Side-chain requirements of a minibinder for a RuvB winged helix domain

The target was a bacterial RuvB C-terminal winged helix domain-containing protein, with the sequence MGIDRGGLDRLDQRILRSLTESFAGKAVGLNTLAAAVGEDPFNLEEQYEPFLLNNGFIQKTPRGRMATQRAFRHLGVPHPSLQEDAS

The starting design was a 92-residue minibinder, with the sequence SEREIRRLQRQIRKVKVVFNPIYVRYQGLQDEANDLELALEDPAAGLSEGEKAEVRKRIRKLKAQAEKLRQKLRPLNAEIRKLQRQLRRAQQ

A model of the two together, with the target as the first chain:
């Protein structure tokens, strides 16, 4: 189970599913991610990223945001190789 | 009602007229800081330790400027979200 066991609302889940499934763990820019999940970029950055960062579901790099191994495990998505470009 | 929906949509647009130019400047500062962070990580850039120190100083300045704009953007964003909640209720 675990849809909400990490305290994730529906947009949190869309963010993580996008980063794990659609972008396959690659780093994604804020504007691209916001468009993918249907949210204003500033609102995504202000209201959603702090929780996801603080709880270890995403990490923020100069190349963008990417899902962590915890996000893949939480959603039950097979984790791709980490040798892909994460910077 | 449809009249209330149109009023709320107009109010959201009015706040965005103020928000959008500040956001563009905010994005530009963040983009420049990200580009400089990439240069610090790139061994091919050939930066000396002195050059890295200047780049880190520039990054700190850009981030401080962006934070000031973020402080201005926060209340505008909160107003937009408040109006959006009212709009959703009016559309039910």

The site comprised the target's helical residues L30, N31, P41, F42, N43, E45 and E46, together with its loop residues E39, D40, P62 and R63. It thus placed an exposed aromatic ring among acidic side chains, which the binder faced with two helices. All structures and binding effects described here were inferred by computation, and none was observed experimentally.

Each round altered the best design so far and was judged against it. Substituted residues always belong to the binder, and their contact partners to the target.

The first round introduced R70N and R74I in the second helix. R70 had lain against F42 and formed salt bridges with E45 and E46, while R74 had paired with E46. The variant was predicted to bind more weakly. It adopted a different pose, with both new residues touching N54 and N70 hydrogen bonding to it. Losing both positive charges probably removed an anchor to the acidic surface.

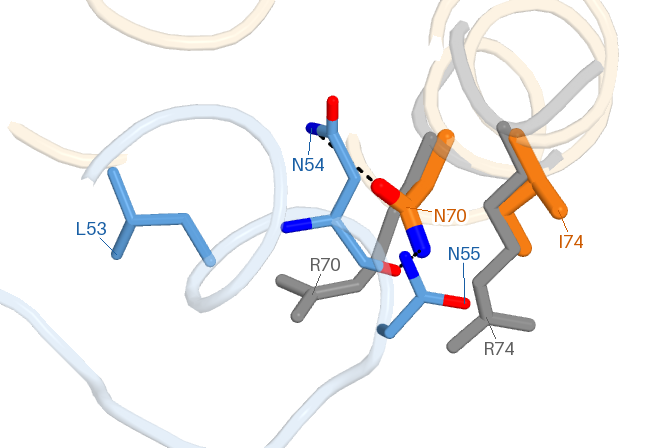
R70N and R74I near target L53, N54 and N55, with the old binder laid onto the new pose; old side chains are gray, new ones orange and target residues blue. The close-ups each come from a single predicted structure, whose polar contacts are dashed; a bond that most other predictions lack is treated as absent in the text.

The second round combined Q30M and E37Y in the first helix, where Q30 had grazed E45 and E37 had rested on P62. The predicted effect was negative. Neither replacement found a steady partner, and R70 lost its salt bridge to E45, although binder N34 gained a hydrogen bond to the backbone of P62. The added hydrophobic surface apparently went unused.

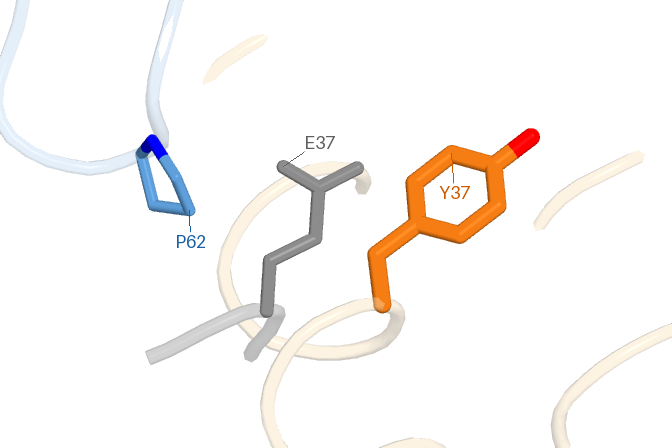
E37Y beside target P62.

Y26H and R74N followed. Y26, in the first helix, had packed against F42 and E45 and hydrogen bonded to the latter, and R74 had supplied a salt bridge to E46. This design was expected to be a much weaker binder, and no reliable pose emerged. The shorter side chains may have been unable to reach the glutamates.

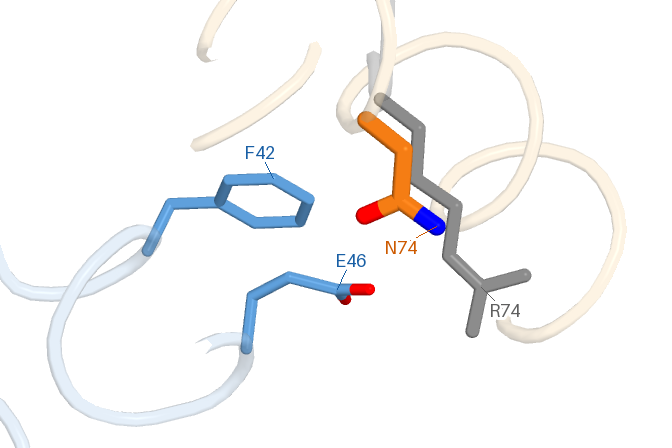
R74N with target F42 and E46, the variant laid onto the earlier design's pose.

The fourth round enlarged two first-helix residues through Y23W and L38F. Y23 had touched F42, and L38 had covered P62 and R63. By the model, the variant was less likely to bind. W23 extended to L30 and P41 as well as F42, but F38 retained only P62, and R74 no longer packed against E46. Bulk gained in one place may have disturbed the fit elsewhere.

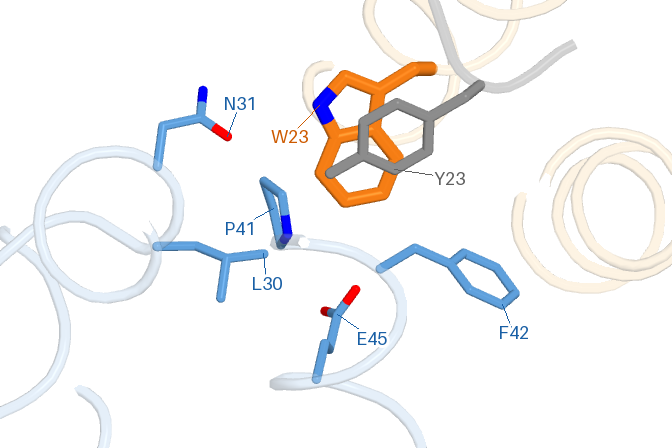
Y23W among target L30, N31, P41, F42 and E45.

Next came E41Y, at a binder loop position that contacted P62, and R74Y, at the arginine paired with E46. The predicted effect was strongly negative, and the binder could not be placed with confidence. Tyrosine can stack on proline, but it cannot replace a salt bridge, which may have mattered more.

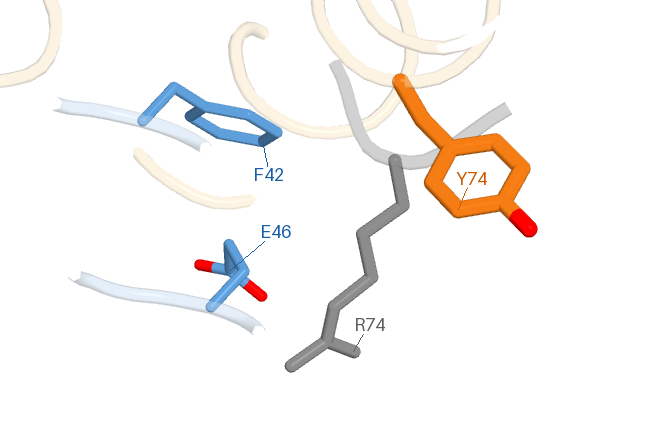
R74Y with target F42 and E46.

The sixth round made K14E and Y23F in the first helix. K14 had no steady partner, whereas Y23 lay against F42. The variant was predicted to bind more tightly and became the best design so far, so both substitutions were carried forward. E14 remained away from the target, while F23 touched P41 in addition to F42. Removing the hydroxyl plausibly suited this nonpolar patch without adding the bulk of tryptophan, although an indirect contribution from K14E could not be excluded.

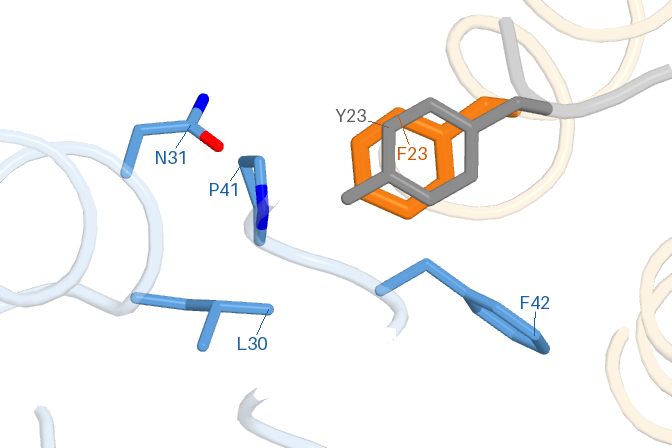
Y23F among target L30, N31, P41 and F42.

R74H and N77F were then made in the second helix. R74 now packed on F42 besides pairing with E46, and N77 lay against F42 while hydrogen bonding to N43. Much weaker binding was predicted, with no dependable pose. Histidine is short and mostly uncharged, and a phenylalanine side chain lacks hydrogen-bonding groups, so both polar interactions were probably forfeited.

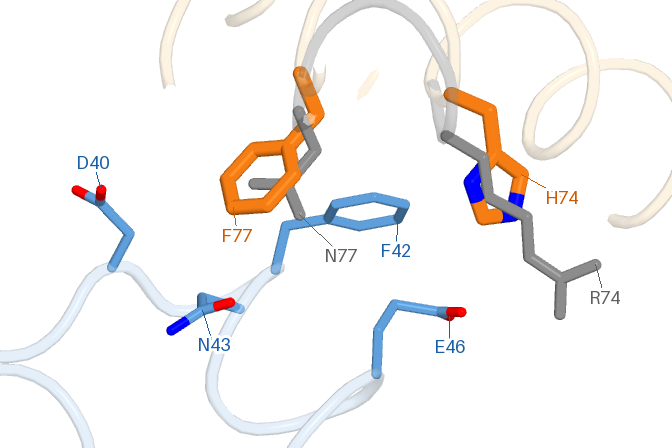
N77F and R74H with target D40, F42, N43 and E46.

The eighth round paired F19L in the first helix with R81N in the second. F19 had contacted F42, and R81 at this stage rested on N43. The result was expected to be a weaker binder. N81 hydrogen bonded to N43, and N77 gained packing there, but L19 made no lasting contact and R70 stopped packing against E46. The smaller leucine seemingly left F42 less well enclosed.

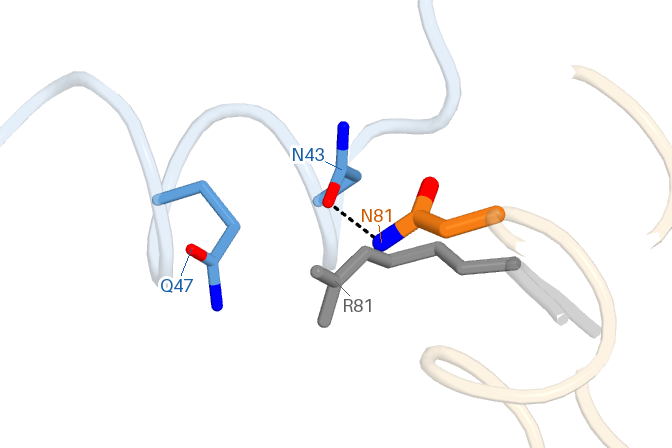
R81N near target N43 and Q47.

In the ninth round, E37M altered a contact with P62, and L73F a second-helix contact with F42. The model rated this variant far less likely to bind and gave no trustworthy pose. The space beside F42 may have been specific to the shape of leucine, though the methionine could also have been responsible.

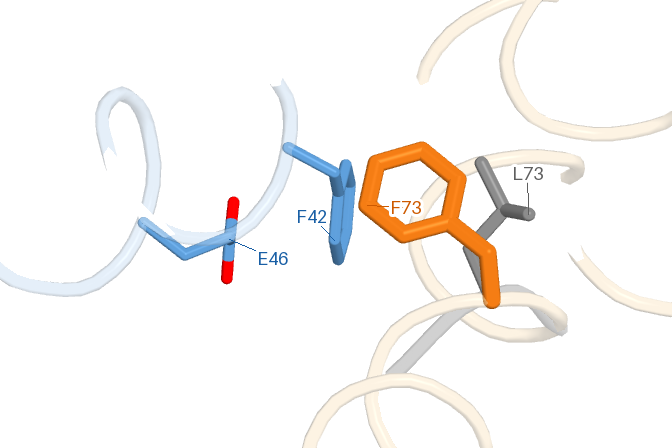
L73F with target F42 and E46, the variant laid onto the earlier design's pose.

Q27G and R81F replaced a first-helix glutamine that hydrogen bonded to N31 and the arginine lying on N43. The variant was predicted to bind far more weakly, and its placement was uncertain. Glycine offers no side-chain hydrogen bond and tends to destabilize helices, while phenylalanine was probably a poor match for the polar surroundings of N43.

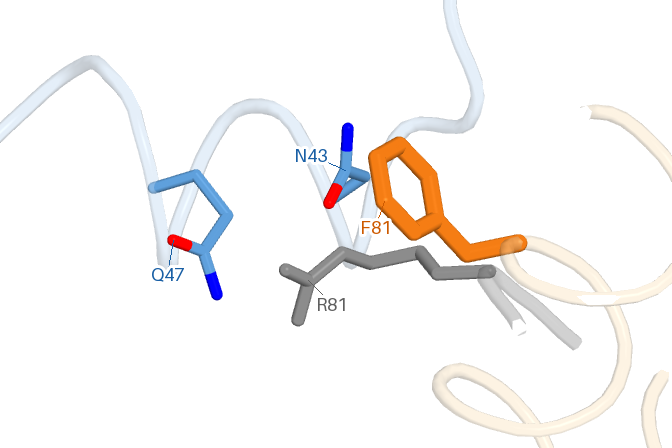
R81F near target N43 and Q47.

The eleventh round combined F19M with R74Y, changing two residues that touched F42, of which R74 also paired with E46. A large negative effect was predicted, and no convincing complex was obtained. Both designs containing Y74 had now fared similarly, which pointed to the missing charge without clearing M19.

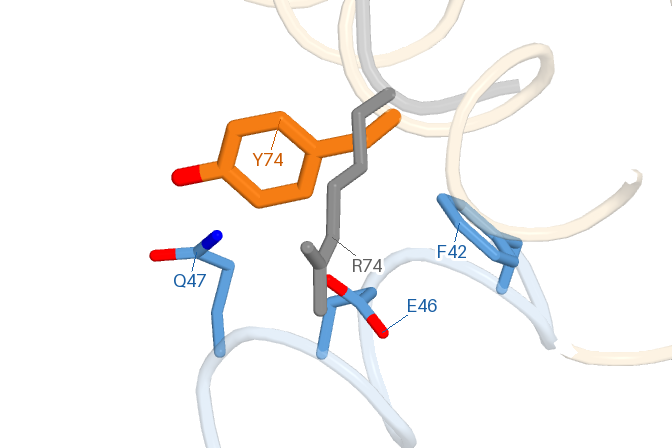
R74Y with target F42, E46 and Q47, the variant laid onto the earlier design's pose.

E37I and R81Q came next, at the residues resting on P62 and N43, respectively. This variant was expected to be a stronger binder, and it became the best design so far, with both substitutions retained alongside K14E and Y23F. I37 kept the contact with P62. Q81 packed on N43 and hydrogen bonded to both D40 and N43, while binder N77 gained packing on N43 and binder Q84 a hydrogen bond to D40. A compact hydrophobic residue plausibly suited the proline, and glutamine seemed long enough to reach D40 where asparagine had not. Their separate contributions were unresolved.

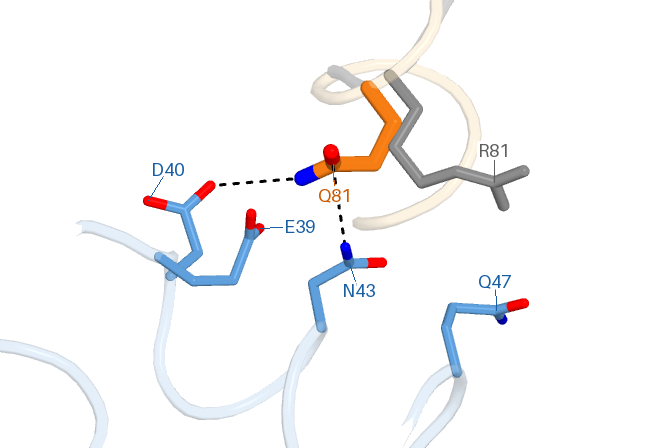
R81Q among target E39, D40, N43 and Q47.

The thirteenth round tested Q30N and R74E. Q30 by then hydrogen bonded to E45, and R74 still touched F42 and paired with E46. The design was much less likely to bind, by the model, and lacked a credible pose. Charge reversal presumably set E74 against E46, and the shorter N30 may have fallen short of E45.

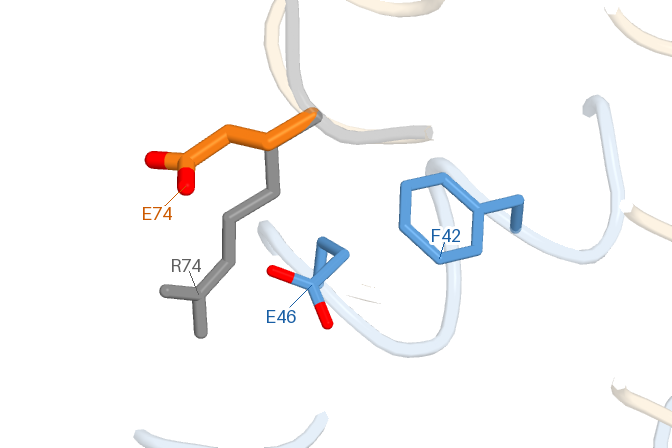
R74E with target F42 and E46, the variant laid onto the earlier design's pose.

N34R and L73M changed a first-helix contact with P62 and the leucine adjoining F42. Predicted binding weakened sharply, and no pose was well supported. Arginine might have crowded the proline, or flexible methionine might have reproduced the leucine's fit poorly, but there were no reliable contacts to decide between these explanations.

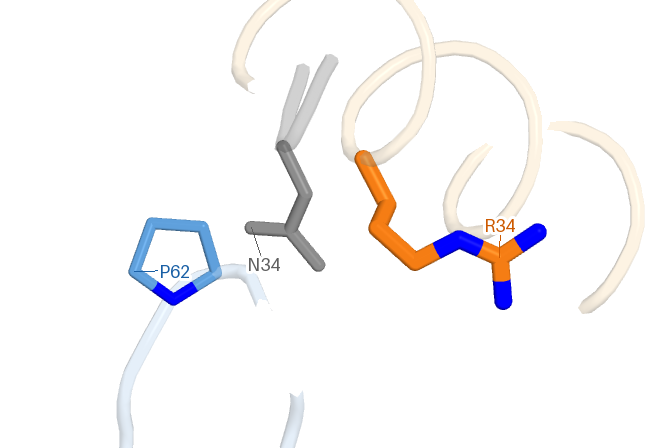
N34R beside target P62.

The fifteenth round introduced Q27L and I80R. Q27 had hydrogen bonded to N31, and I80, in the second helix, had only brushed D40. The predicted effect was negative. R80 formed a salt bridge with D40, but L27 scarcely reached L30 and N31. Binder Y26 and R74 also lost their packing on F42, and Q30 its hydrogen bond to E45. A new peripheral charge pair apparently did not compensate for a loosened center.

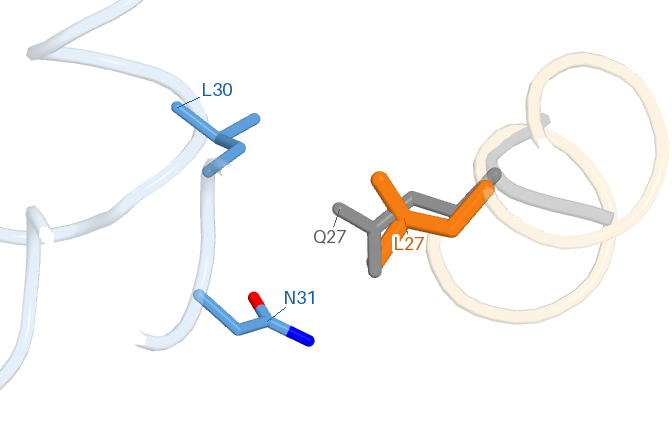
Q27L near target L30 and N31.

N34H and E41D were made next, where N34 lay on P62 and the binder's loop residue E41 touched it only lightly. The variant was expected to be a far weaker binder, with no secure placement. As with arginine, a larger residue at position 34 may have fitted poorly, although shortening E41 could also have affected the loop.

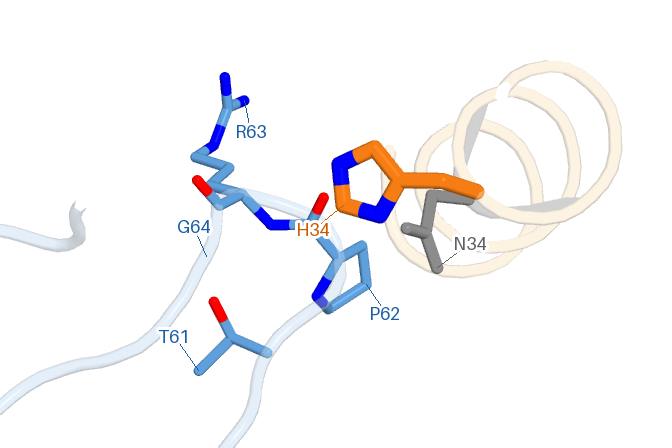
N34H with target T61, P62, R63 and G64, the variant laid onto the earlier design's pose.

The seventeenth round combined F23W and Q30Y. F23 had packed on P41 and F42, and Q30 had hydrogen bonded to E45. This design was predicted to bind much more weakly. W23 again extended to L30, and R70 regained a salt bridge with E45, but Y30 had no stable partner. Y26 and R74 lost their packing on F42, as did R70 on E46. The larger rings may have displaced their neighbors from the center of the site.

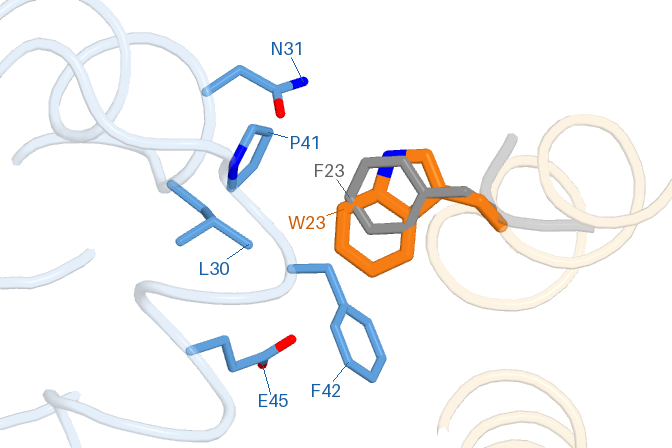
F23W among target L30, N31, P41, F42 and E45.

The best design overall came from the twelfth round and carried K14E, Y23F, E37I and R81Q. It was predicted to bind much more tightly than the starting design, and its interface was modelled with confidence. Its sequence was SEREIRRLQRQIREVKVVFNPIFVRYQGLQDEANDLILALEDPAAGLSEGEKAEVRKRIRKLKAQAEKLRQKLRPLNAEIQKLQRQLRRAQQ

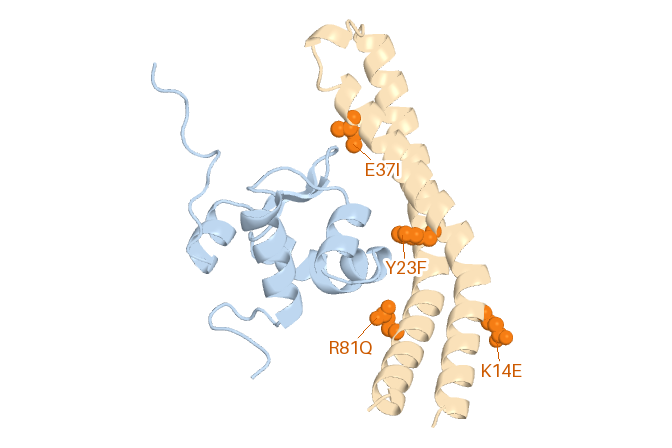
The final complex, with the target pale blue, the binder pale orange and side chains differing from the start as orange spheres.

Because substitutions always came in pairs, the preferences at individual positions remained inferences. Taken together, the predictions favored enclosing target F42 with aromatic residues at binder positions 19, 23 and 26 and leucine at 73, with phenylalanine preferred at 23. They favored arginines at 70 and 74 opposite E46, and every design lacking R74 was predicted to bind more weakly. Around this center, they favored hydrogen bonds from Y26 and Q30 to E45, from Q27 to N31, from N77 and Q81 to N43, and from Q81 and Q84 to D40. The patch at P62 was best served by the modestly sized N34, I37 and L38. The changes to avoid, by the model, were removing positive charge opposite E46, giving up these hydrogen bonds, and adding bulk around F42 or P62.